Our starting design is an antibody Fv, a heavy and a light variable domain, lying across a loop of a holin.

The holin target: MARHEWSRLYKTAAWRRLREYQLSLQPLCEFCLRTEDVTAADIVDHIKAHKGDLELFHDPSNLQSLCKHHHDSAKR

The starting Fv: VH: QVQLVQSGAEVKKPGASVKVSCKASGYTLTDHTLHWVRQAPGQGLEWIGKINPKDGDTHFNQKFEDRATLTVDRSTSTVYMELSSLRSEDTAVYYCAKFPEGGLGYWGQGTTVTVSS VL: DIQMTQSPSSLSASVGDRVTITCRTSGNINNLLAWYQQKPGKAPKLLIYNANSLADAVPSRFSGSGSGTDYTLTISSLQPEDFATYYCQHLYTGTKTFGGGTKVEIK

Co-folded model of the target and the binder:
């Protein structure tokens, strides 16, 4: 839903660079790691919802690496 | 010392359910995801699923998703695996296990489940 | 999900032999692969994690190598206690699939 509303931001070279950088630093799902489980991350998500705020959207410290399972569970 | 101690052997009829326990000691249960693996006689290892004991979050092998249930009793440091609608193909040794670093380093002793008419 | 093809299914070897076992995956698993040893009637024992990292208290004659979709477990000089069945497992997805196993038997 929120990602759909701001889909153009996720199609930028700036976002692709941020995503690649985050995955290079943390290639594993951070939620799995909290309980010593190992799973590759597929998705880079925002820790704090950006709600269209460009500074928050592009802040590298506001990114986390997730597997699809934990990304989908956070939507519920 | 980390230990995972499982409940005893079970004999079941087809169509029944089985519930296997895995009691954790030597560490804080809620800090570590528990995995379940089975091995049919003469066969290889088959991953069933996992549970995060802190929040009860689960993930299953698609093969078992509609028949397997994982639950936790935090007060007894025990995780349960329940498999319903048993078939003869479910005859196996069932293991609980957990990671230390990037692999399943600690295993329970195994629980033999026999499904026969 | 990612499929695991382990080969050979069995092999015969003598004490002192160099043994290699391979695991191929249907997609890149980025070295998120573990190797296990299992003896009859016992739970599996972790040998290698992250494709090439030796687990605690595992003898240095065991090593792992490979990347992408092709991974190898090597026993540099087979010992009597090494006759067992060996399994690979990927950890790349949430589902933690095992290879079919390789039985190492005395020649």
């Amino acid at each position: 839903m929120a990602r759909h509303e701001w889909s153009r931001l996720y199609k930028t070279a700036a976002w692709r660079r941020l995503r690649e950088y985050q995955l290079s630093l943390q290639p594993l799902c951070e939620f799995c790691l909290r309980t010593e489980d190992v799973t590759a991350a597929d998705i880079v998500d925002h820790i704090k919802a950006h709600k269209g705020d460009l500074e928050l959207f592009h802040d590298p410290s506001n990114l986390q690496s997730l597997c699809k399972h934990h990304h989908d569970s956070a939507k519920r | 010392q980390v230990q995972l101690v499982q409940s005893g052997a079970e004999v079941k009829k087809p169509g029944a359910s089985v519930k296997v326990s895995c009691k954790a000691s030597g560490y804080t249960l809620t800090d570590h995801t528990l995995h379940w693996v089975r091995q049919a006689p003469g066969q290889g290892l088959e991953w069933i699923g996992k549970i995060n004991p802190k929040d009860g979050d689960t993930h299953f092998n698609q093969k078992f998703e509609d028949r397997a249930t994982l639950t936790v009793d935090r007060s007894t440091s025990t995780v349960y695996m329940e498999l319903s609608s048993l078939r003869s193909e479910d005859t196996a040794v069932y293991y609980c296990a957990k990671f230390p670093e990037g692999g399943l380093g600690y295993w329970g002793q195994g629980t033999t489940v026999t499904v026969s008419s | 999900d990612i499929q695991m093809t382990q080969s050979p299914s069995s092999l015969s070897a003598s004490v002192g032999d160099r043994v290699t076992i391979t695991c191929r995956t249907s997609g890149n698993i980025n070295n998120l692969l573990a190797w296990y040893q299992q003896k009859p009637g016992k739970a599996p024992k972790l040998l290698i994690y992250n494709a090439n990292s030796l687990a605690d208290a595992v003898p240095s004659r065991f090593s792992g190598s490979g990347s992408g979709t092709d991974y190898t477990l090597t026993i540099s000089s087979l010992q009597p206690e090494d006759f067992a069945t060996y399994y690979c497992q990927h950890l790349y997805t949430g589902t933690k699939t095992f290879g079919g196993g390789t039985k190492v038997e005395i020649k």

Every pose and binding outcome here comes from structure prediction, not from measurement. Binder residues carry the prefix H: for heavy or L: for light, and unprefixed residues are the target's. Numbering is sequential along each chain, with no antibody scheme.

The loop runs from E36 to A40. In CDR-H1, H:T33 hydrogen bonds to T35 through its backbone and side chain and rests against D37, while H:H32 hydrogen bonds to E36. In CDR-H2, H:K50 forms a salt bridge with D37, and H:D57 hydrogen bonds to the helical histidines H69 and H70. From CDR-H3, H:F99 covers E36, D37 and V38.

On the light side, L:L32 in CDR-L1 lies against L28 and A40. In CDR-L3, L:Y92 makes a backbone-to-backbone hydrogen bond with A40, and L:K96 hydrogen bonds to T39 and the backbone of V38. Each new design is built on the best so far, the incumbent, and compared with it.

We begin with H:P100Q, which sharply weakens predicted affinity. This CDR-H3 proline only grazes E36, yet with glutamine the complex cannot be placed reliably. The contacts don't explain that, though proline restricts the backbone and may help shape the loop.

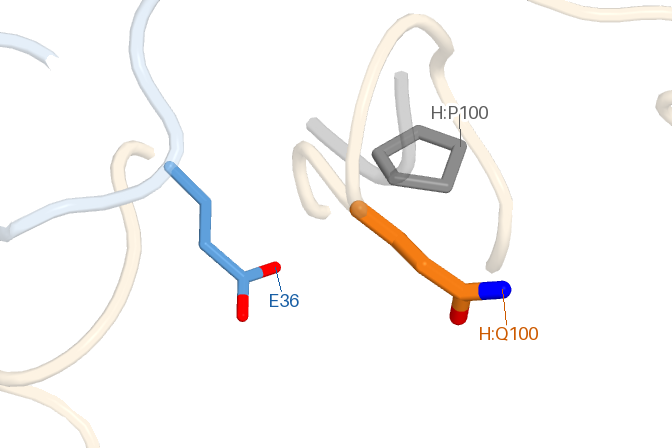
H:P100Q beside E36, with the old side chain in gray, the new one in orange and the target in blue. These views use one predicted model apiece and draw its polar contacts as dashes; the text counts only contacts that most of the models share.

Next is H:F99G/L:L32T. Against the incumbent, computed affinity falls steeply. The ring over E36, D37 and V38 is gone, the leucine against L28 and A40 becomes smaller and more polar, and no dependable pose emerges. Either mutation, or both, could be responsible.

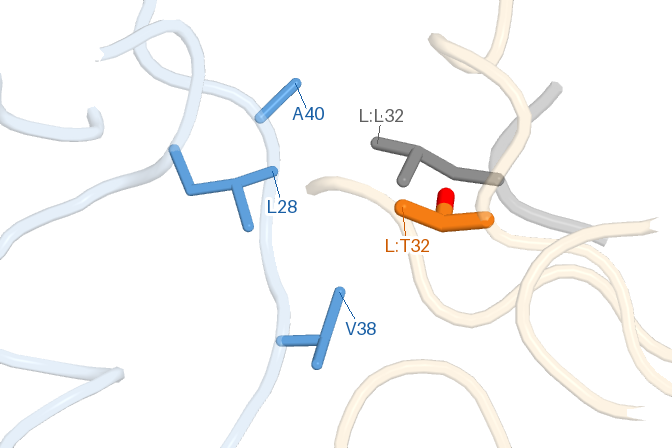
L:L32T laid onto the earlier pose, with L28, V38 and A40.

When H:D57N/L:Y92V is modeled, the complex is strongly destabilized. Asparagine removes the charge facing H69 and H70, and valine replaces the ring against A40 with a short, branched side chain. The pose becomes uncertain, and we cannot apportion the loss.

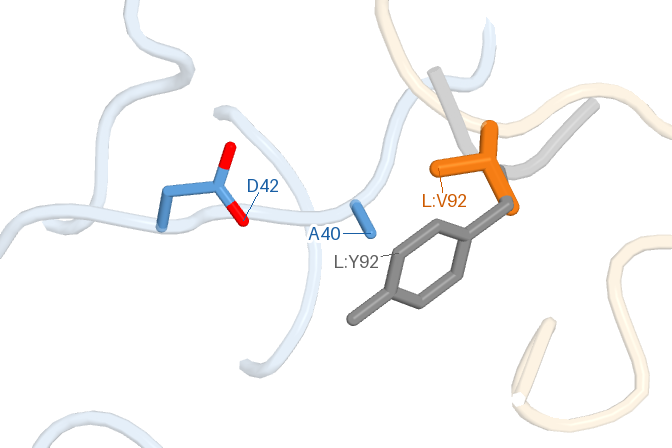
L:Y92V laid onto the earlier pose, with A40 and D42.

With L:N30L, the prediction comes out about level with the incumbent. Neither asparagine nor leucine keeps steady contact with the target from this CDR-L1 position, so the added hydrophobic surface appears to have no partner. We keep the starting design.

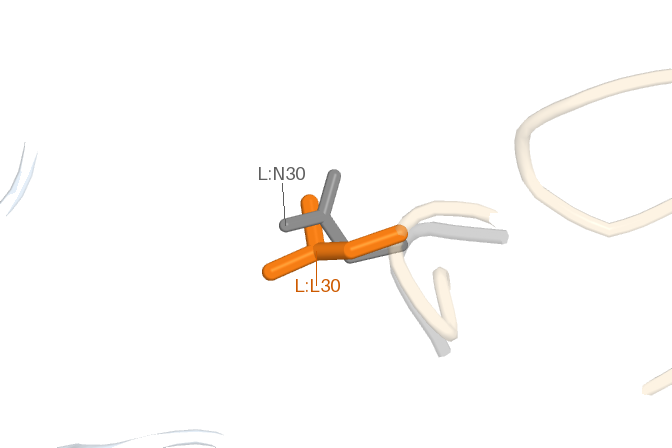
L:N30L, with no target residue near enough to draw.

Now take H:H35N/L:G94H, which the model says likely enhances binding. In CDR-H1, a histidine that brushed D37 becomes an asparagine with no steady contact. In CDR-L3, a glycine that skimmed T39 becomes a histidine lying against T39 and C67. Meanwhile L:L91 settles against V38, and H:D57 loses its hydrogen bond to H70. Filling space beside T39 is a plausible reason for the gain, but neither mutation is tested alone. This is the new incumbent, and both carry forward.

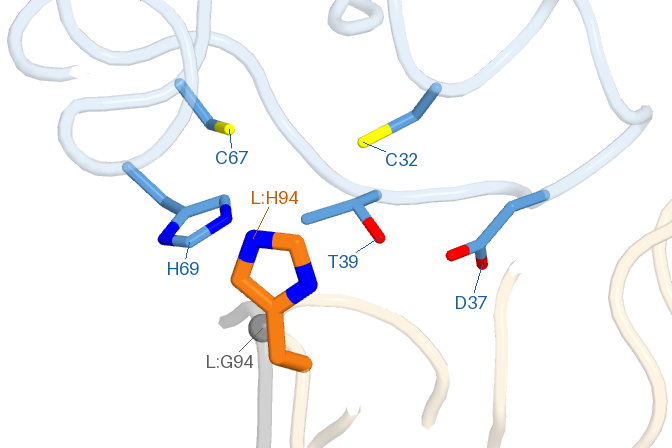
L:G94H with C32, D37, T39, C67 and H69.

H:T33S greatly weakens predicted affinity. Serine keeps a hydroxyl that could bond to T35, but the model no longer settles on a pose. Threonine's methyl group may supply the fit against D37 and help orient the hydroxyl and backbone toward T35.

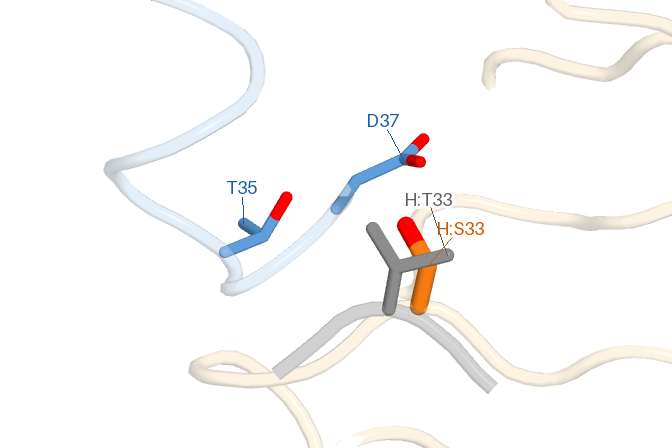
H:T33S with T35 and D37.

Taking the incumbent as baseline, L:L32V lowers expected affinity by a wide margin, and the docking becomes unreliable. Valine is hydrophobic too, but shorter, so it probably cannot span L28 and A40 as leucine does. Threonine, in the earlier pair, has the same short, branched shape.

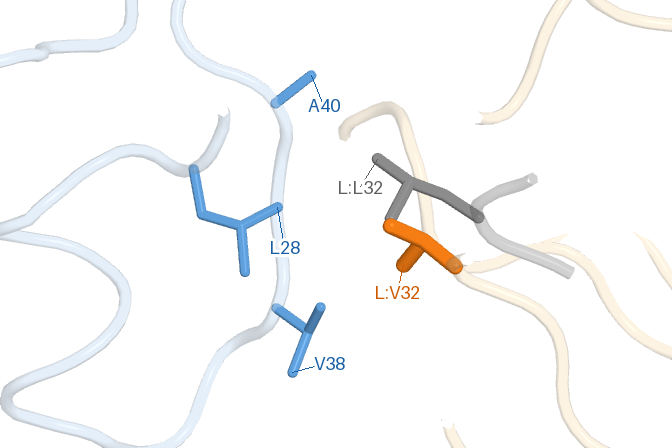
L:L32V with L28, V38 and A40.

Model L:L91G, and the complex is severely destabilized. Leucine sits against V38, whereas glycine makes only glancing contact with V38, T39 and A40. Removing the side chain likely leaves a gap beside the target's valine and may loosen CDR-L3.

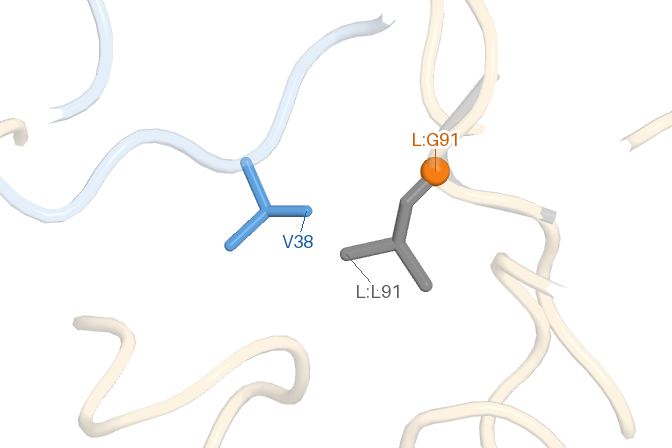
L:L91G next to V38.

For L:Y92W, the computed result is worse than the incumbent. Tryptophan keeps both the backbone hydrogen bond and the packing with A40. However, L:L32 trades its contact with A40 for V38, and H:H32 loses its hydrogen bond to E36. The larger ring seems to disturb the fit without finding a new partner.

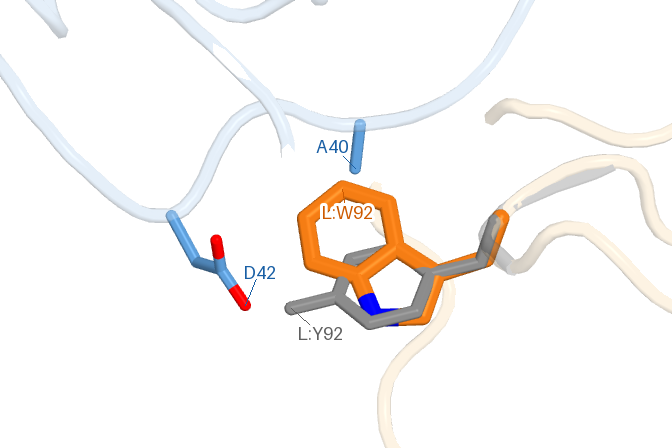
L:Y92W with A40 and D42.

At the same position, L:Y92R likely enhances binding, according to the model. Arginine preserves both interactions with A40 and adds a salt bridge to D42, on a target strand. Its long stem can evidently stand in for the ring while its positive tip reaches the carboxylate. This becomes the incumbent, with L:R92 joining H:N35 and L:H94.

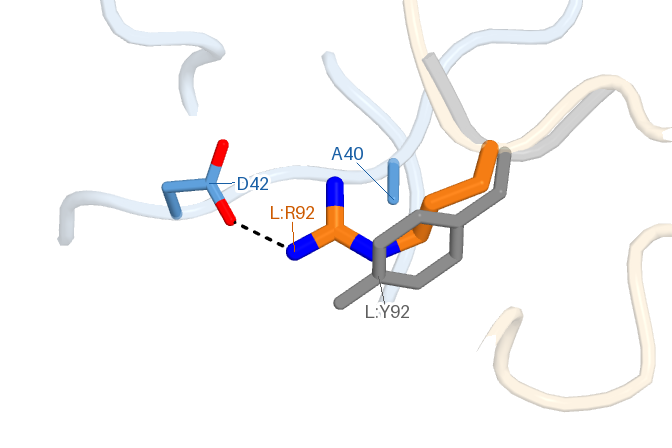
L:Y92R with A40 and D42.

Back on the heavy chain, H:T33Q cuts predicted affinity sharply. Glutamine still hydrogen bonds to T35 and touches D37, but the backbone-to-backbone bond is lost, and H:K50 and H:F99 no longer pack with D37. The longer side chain probably holds the two backbones apart.

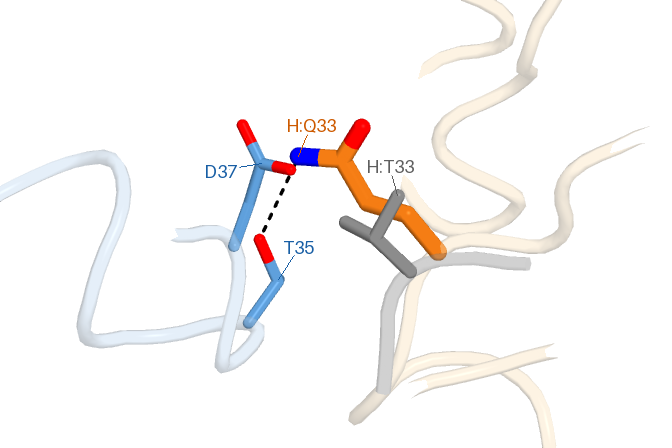
H:T33Q with T35 and D37.

H:P100Q returns on the present incumbent and lowers computed affinity. This time there is a pose, in which glutamine skims E36 just as proline does. The contacts offer no explanation, but the mutation has now fared badly in two backgrounds.

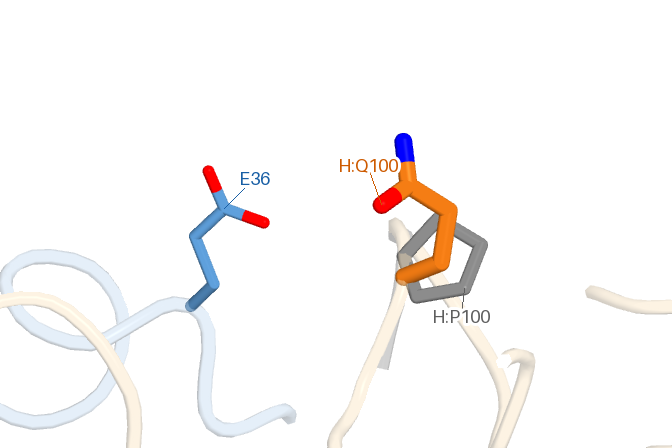
H:P100Q on the current incumbent, beside E36.

When H:F99R/H:G102I is modeled, the complex is destabilized. Arginine retains contact with E36 and V38 and hydrogen bonds to the E36 backbone, but it gives up D37 and forms no salt bridge. Isoleucine presses against V38, which glycine scarcely reached. Two bulky side chains may crowd this part of CDR-H3, though we cannot separate their effects.

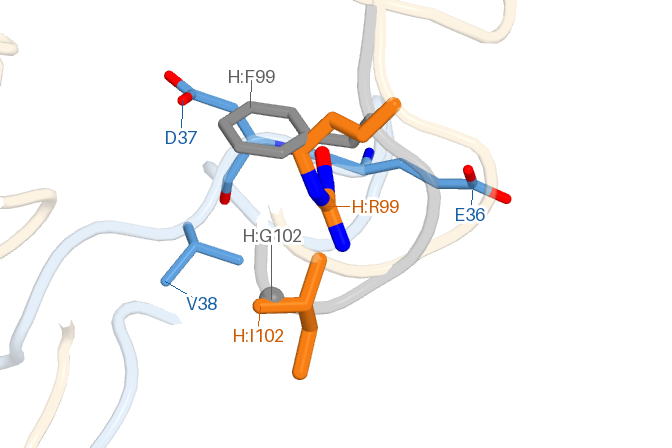
H:F99R/H:G102I with E36, D37 and V38.

Then comes H:F99A, which the prediction rates better than the incumbent. Alanine touches only E36, giving up the ring's contacts with D37 and V38, so contacts alone don't explain the gain. Perhaps a large side chain fits awkwardly against this acidic stretch. The earlier glycine might have been too flexible, or its companion L:L32T may account for that loss. We carry H:A99 forward in the new incumbent.

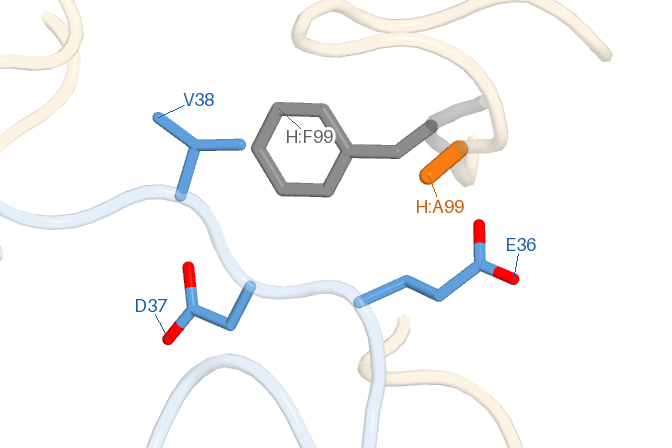
H:F99A with E36, D37 and V38.

From what the model says, H:D57E/L:R92Y likely diminishes binding. The longer glutamate keeps the hydrogen bond to H69, lies against that residue and regains H70. Tyrosine keeps the A40 interactions but surrenders the D42 salt bridge, and L:H94 loses C67. The result fits the earlier preference for arginine, while leaving glutamate's own effect unknown.

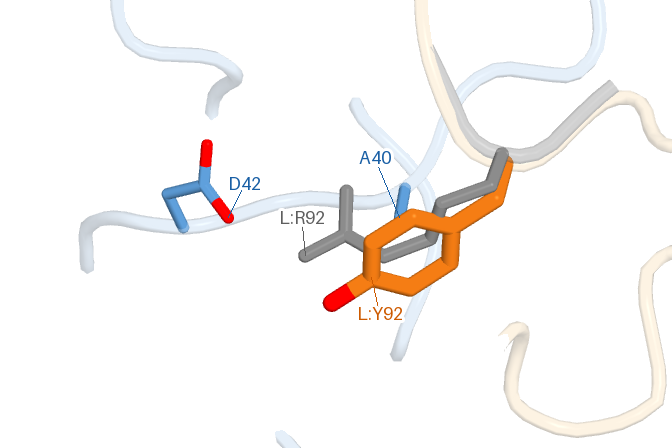
L:R92Y with A40 and D42.

H:T33N weakens predicted affinity. Asparagine keeps threonine's interactions with T35 and D37, and even adds a hydrogen bond to D37, so the contacts don't account for the drop. Together with serine and glutamine, it suggests that threonine's compact, branched shape matters more than extra hydrogen bonding.

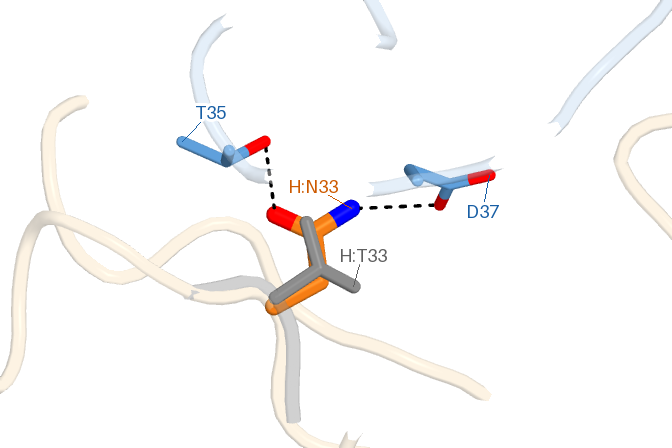
H:T33N with T35 and D37.

Relative to the incumbent, L:R92D lowers expected affinity drastically, leaving no trustworthy pose. A short, negative side chain replaces the one that lay along A40 and paired with D42. Losing that salt bridge and facing a like charge would both plausibly hurt.

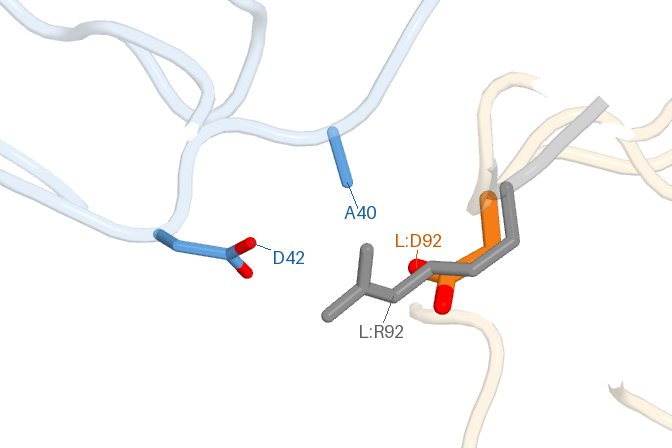
L:R92D with A40 and D42.

When H:P100K/H:G102H is modeled, the stability of the complex is essentially unaffected. Lysine, like proline, only brushes E36, while histidine makes firmer contact with V38 than glycine does. E36 also gains a hydrogen bond from H:H32 and a salt bridge from H:K98. These gains may offset a cost of losing proline, but the pair cannot tell us. Proline is replaceable in this combination, and the incumbent stays.

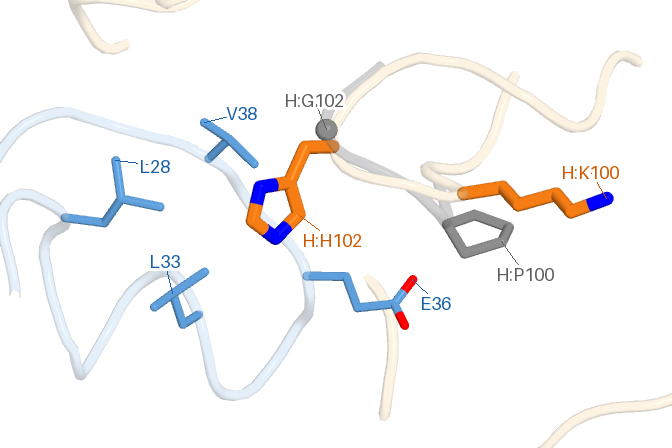
H:P100K/H:G102H with L28, L33, E36 and V38.

The best design overall is therefore H:H35N/H:F99A/L:Y92R/L:G94H, predicted to bind far better than the start, with a confidently modeled interface.

Its sequence: VH: QVQLVQSGAEVKKPGASVKVSCKASGYTLTDHTLNWVRQAPGQGLEWIGKINPKDGDTHFNQKFEDRATLTVDRSTSTVYMELSSLRSEDTAVYYCAKAPEGGLGYWGQGTTVTVSS VL: DIQMTQSPSSLSASVGDRVTITCRTSGNINNLLAWYQQKPGKAPKLLIYNANSLADAVPSRFSGSGSGTDYTLTISSLQPEDFATYYCQHLRTHTKTFGGGTKVEIK

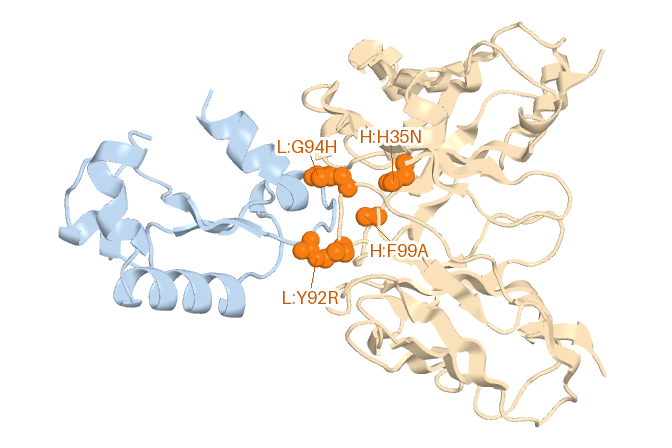
The final complex, with the target in pale blue, the binder in pale orange and the side chains that differ from the start as orange spheres.

So what does this holin want from a binder? The predictions favor a close fit along T35 to A40, with backbone hydrogen bonds at both ends and positive charges placed for D37 and D42. At one end, they favor threonine at H:33 over serine, asparagine or glutamine. At the other, they favor arginine at L:92, lying along A40 and reaching D42, over an aromatic ring and especially over an acid. Between them, H:K50 and L:K96 pair with D37 in the final model, and H:H32 meets E36, although none of these is mutated here.

The modeled hydrophobic contacts call for leucine at L:32, against L28 and A40, and at L:91, against V38. Histidine at L:94 covers T39, C67 and H69, with its support coming only as a pair with H:N35. H:D57 and H:H59 also contact H69, but their individual worth is unresolved. In CDR-H3, the predictions favor alanine over phenylalanine at H:99, and proline over glutamine at H:100.

By these predictions, the things to avoid are shortening either leucine, crowding the backbone at T35 and placing negative charge beside D42. And an added contact is no guarantee: several designs gain one without any rise in predicted affinity.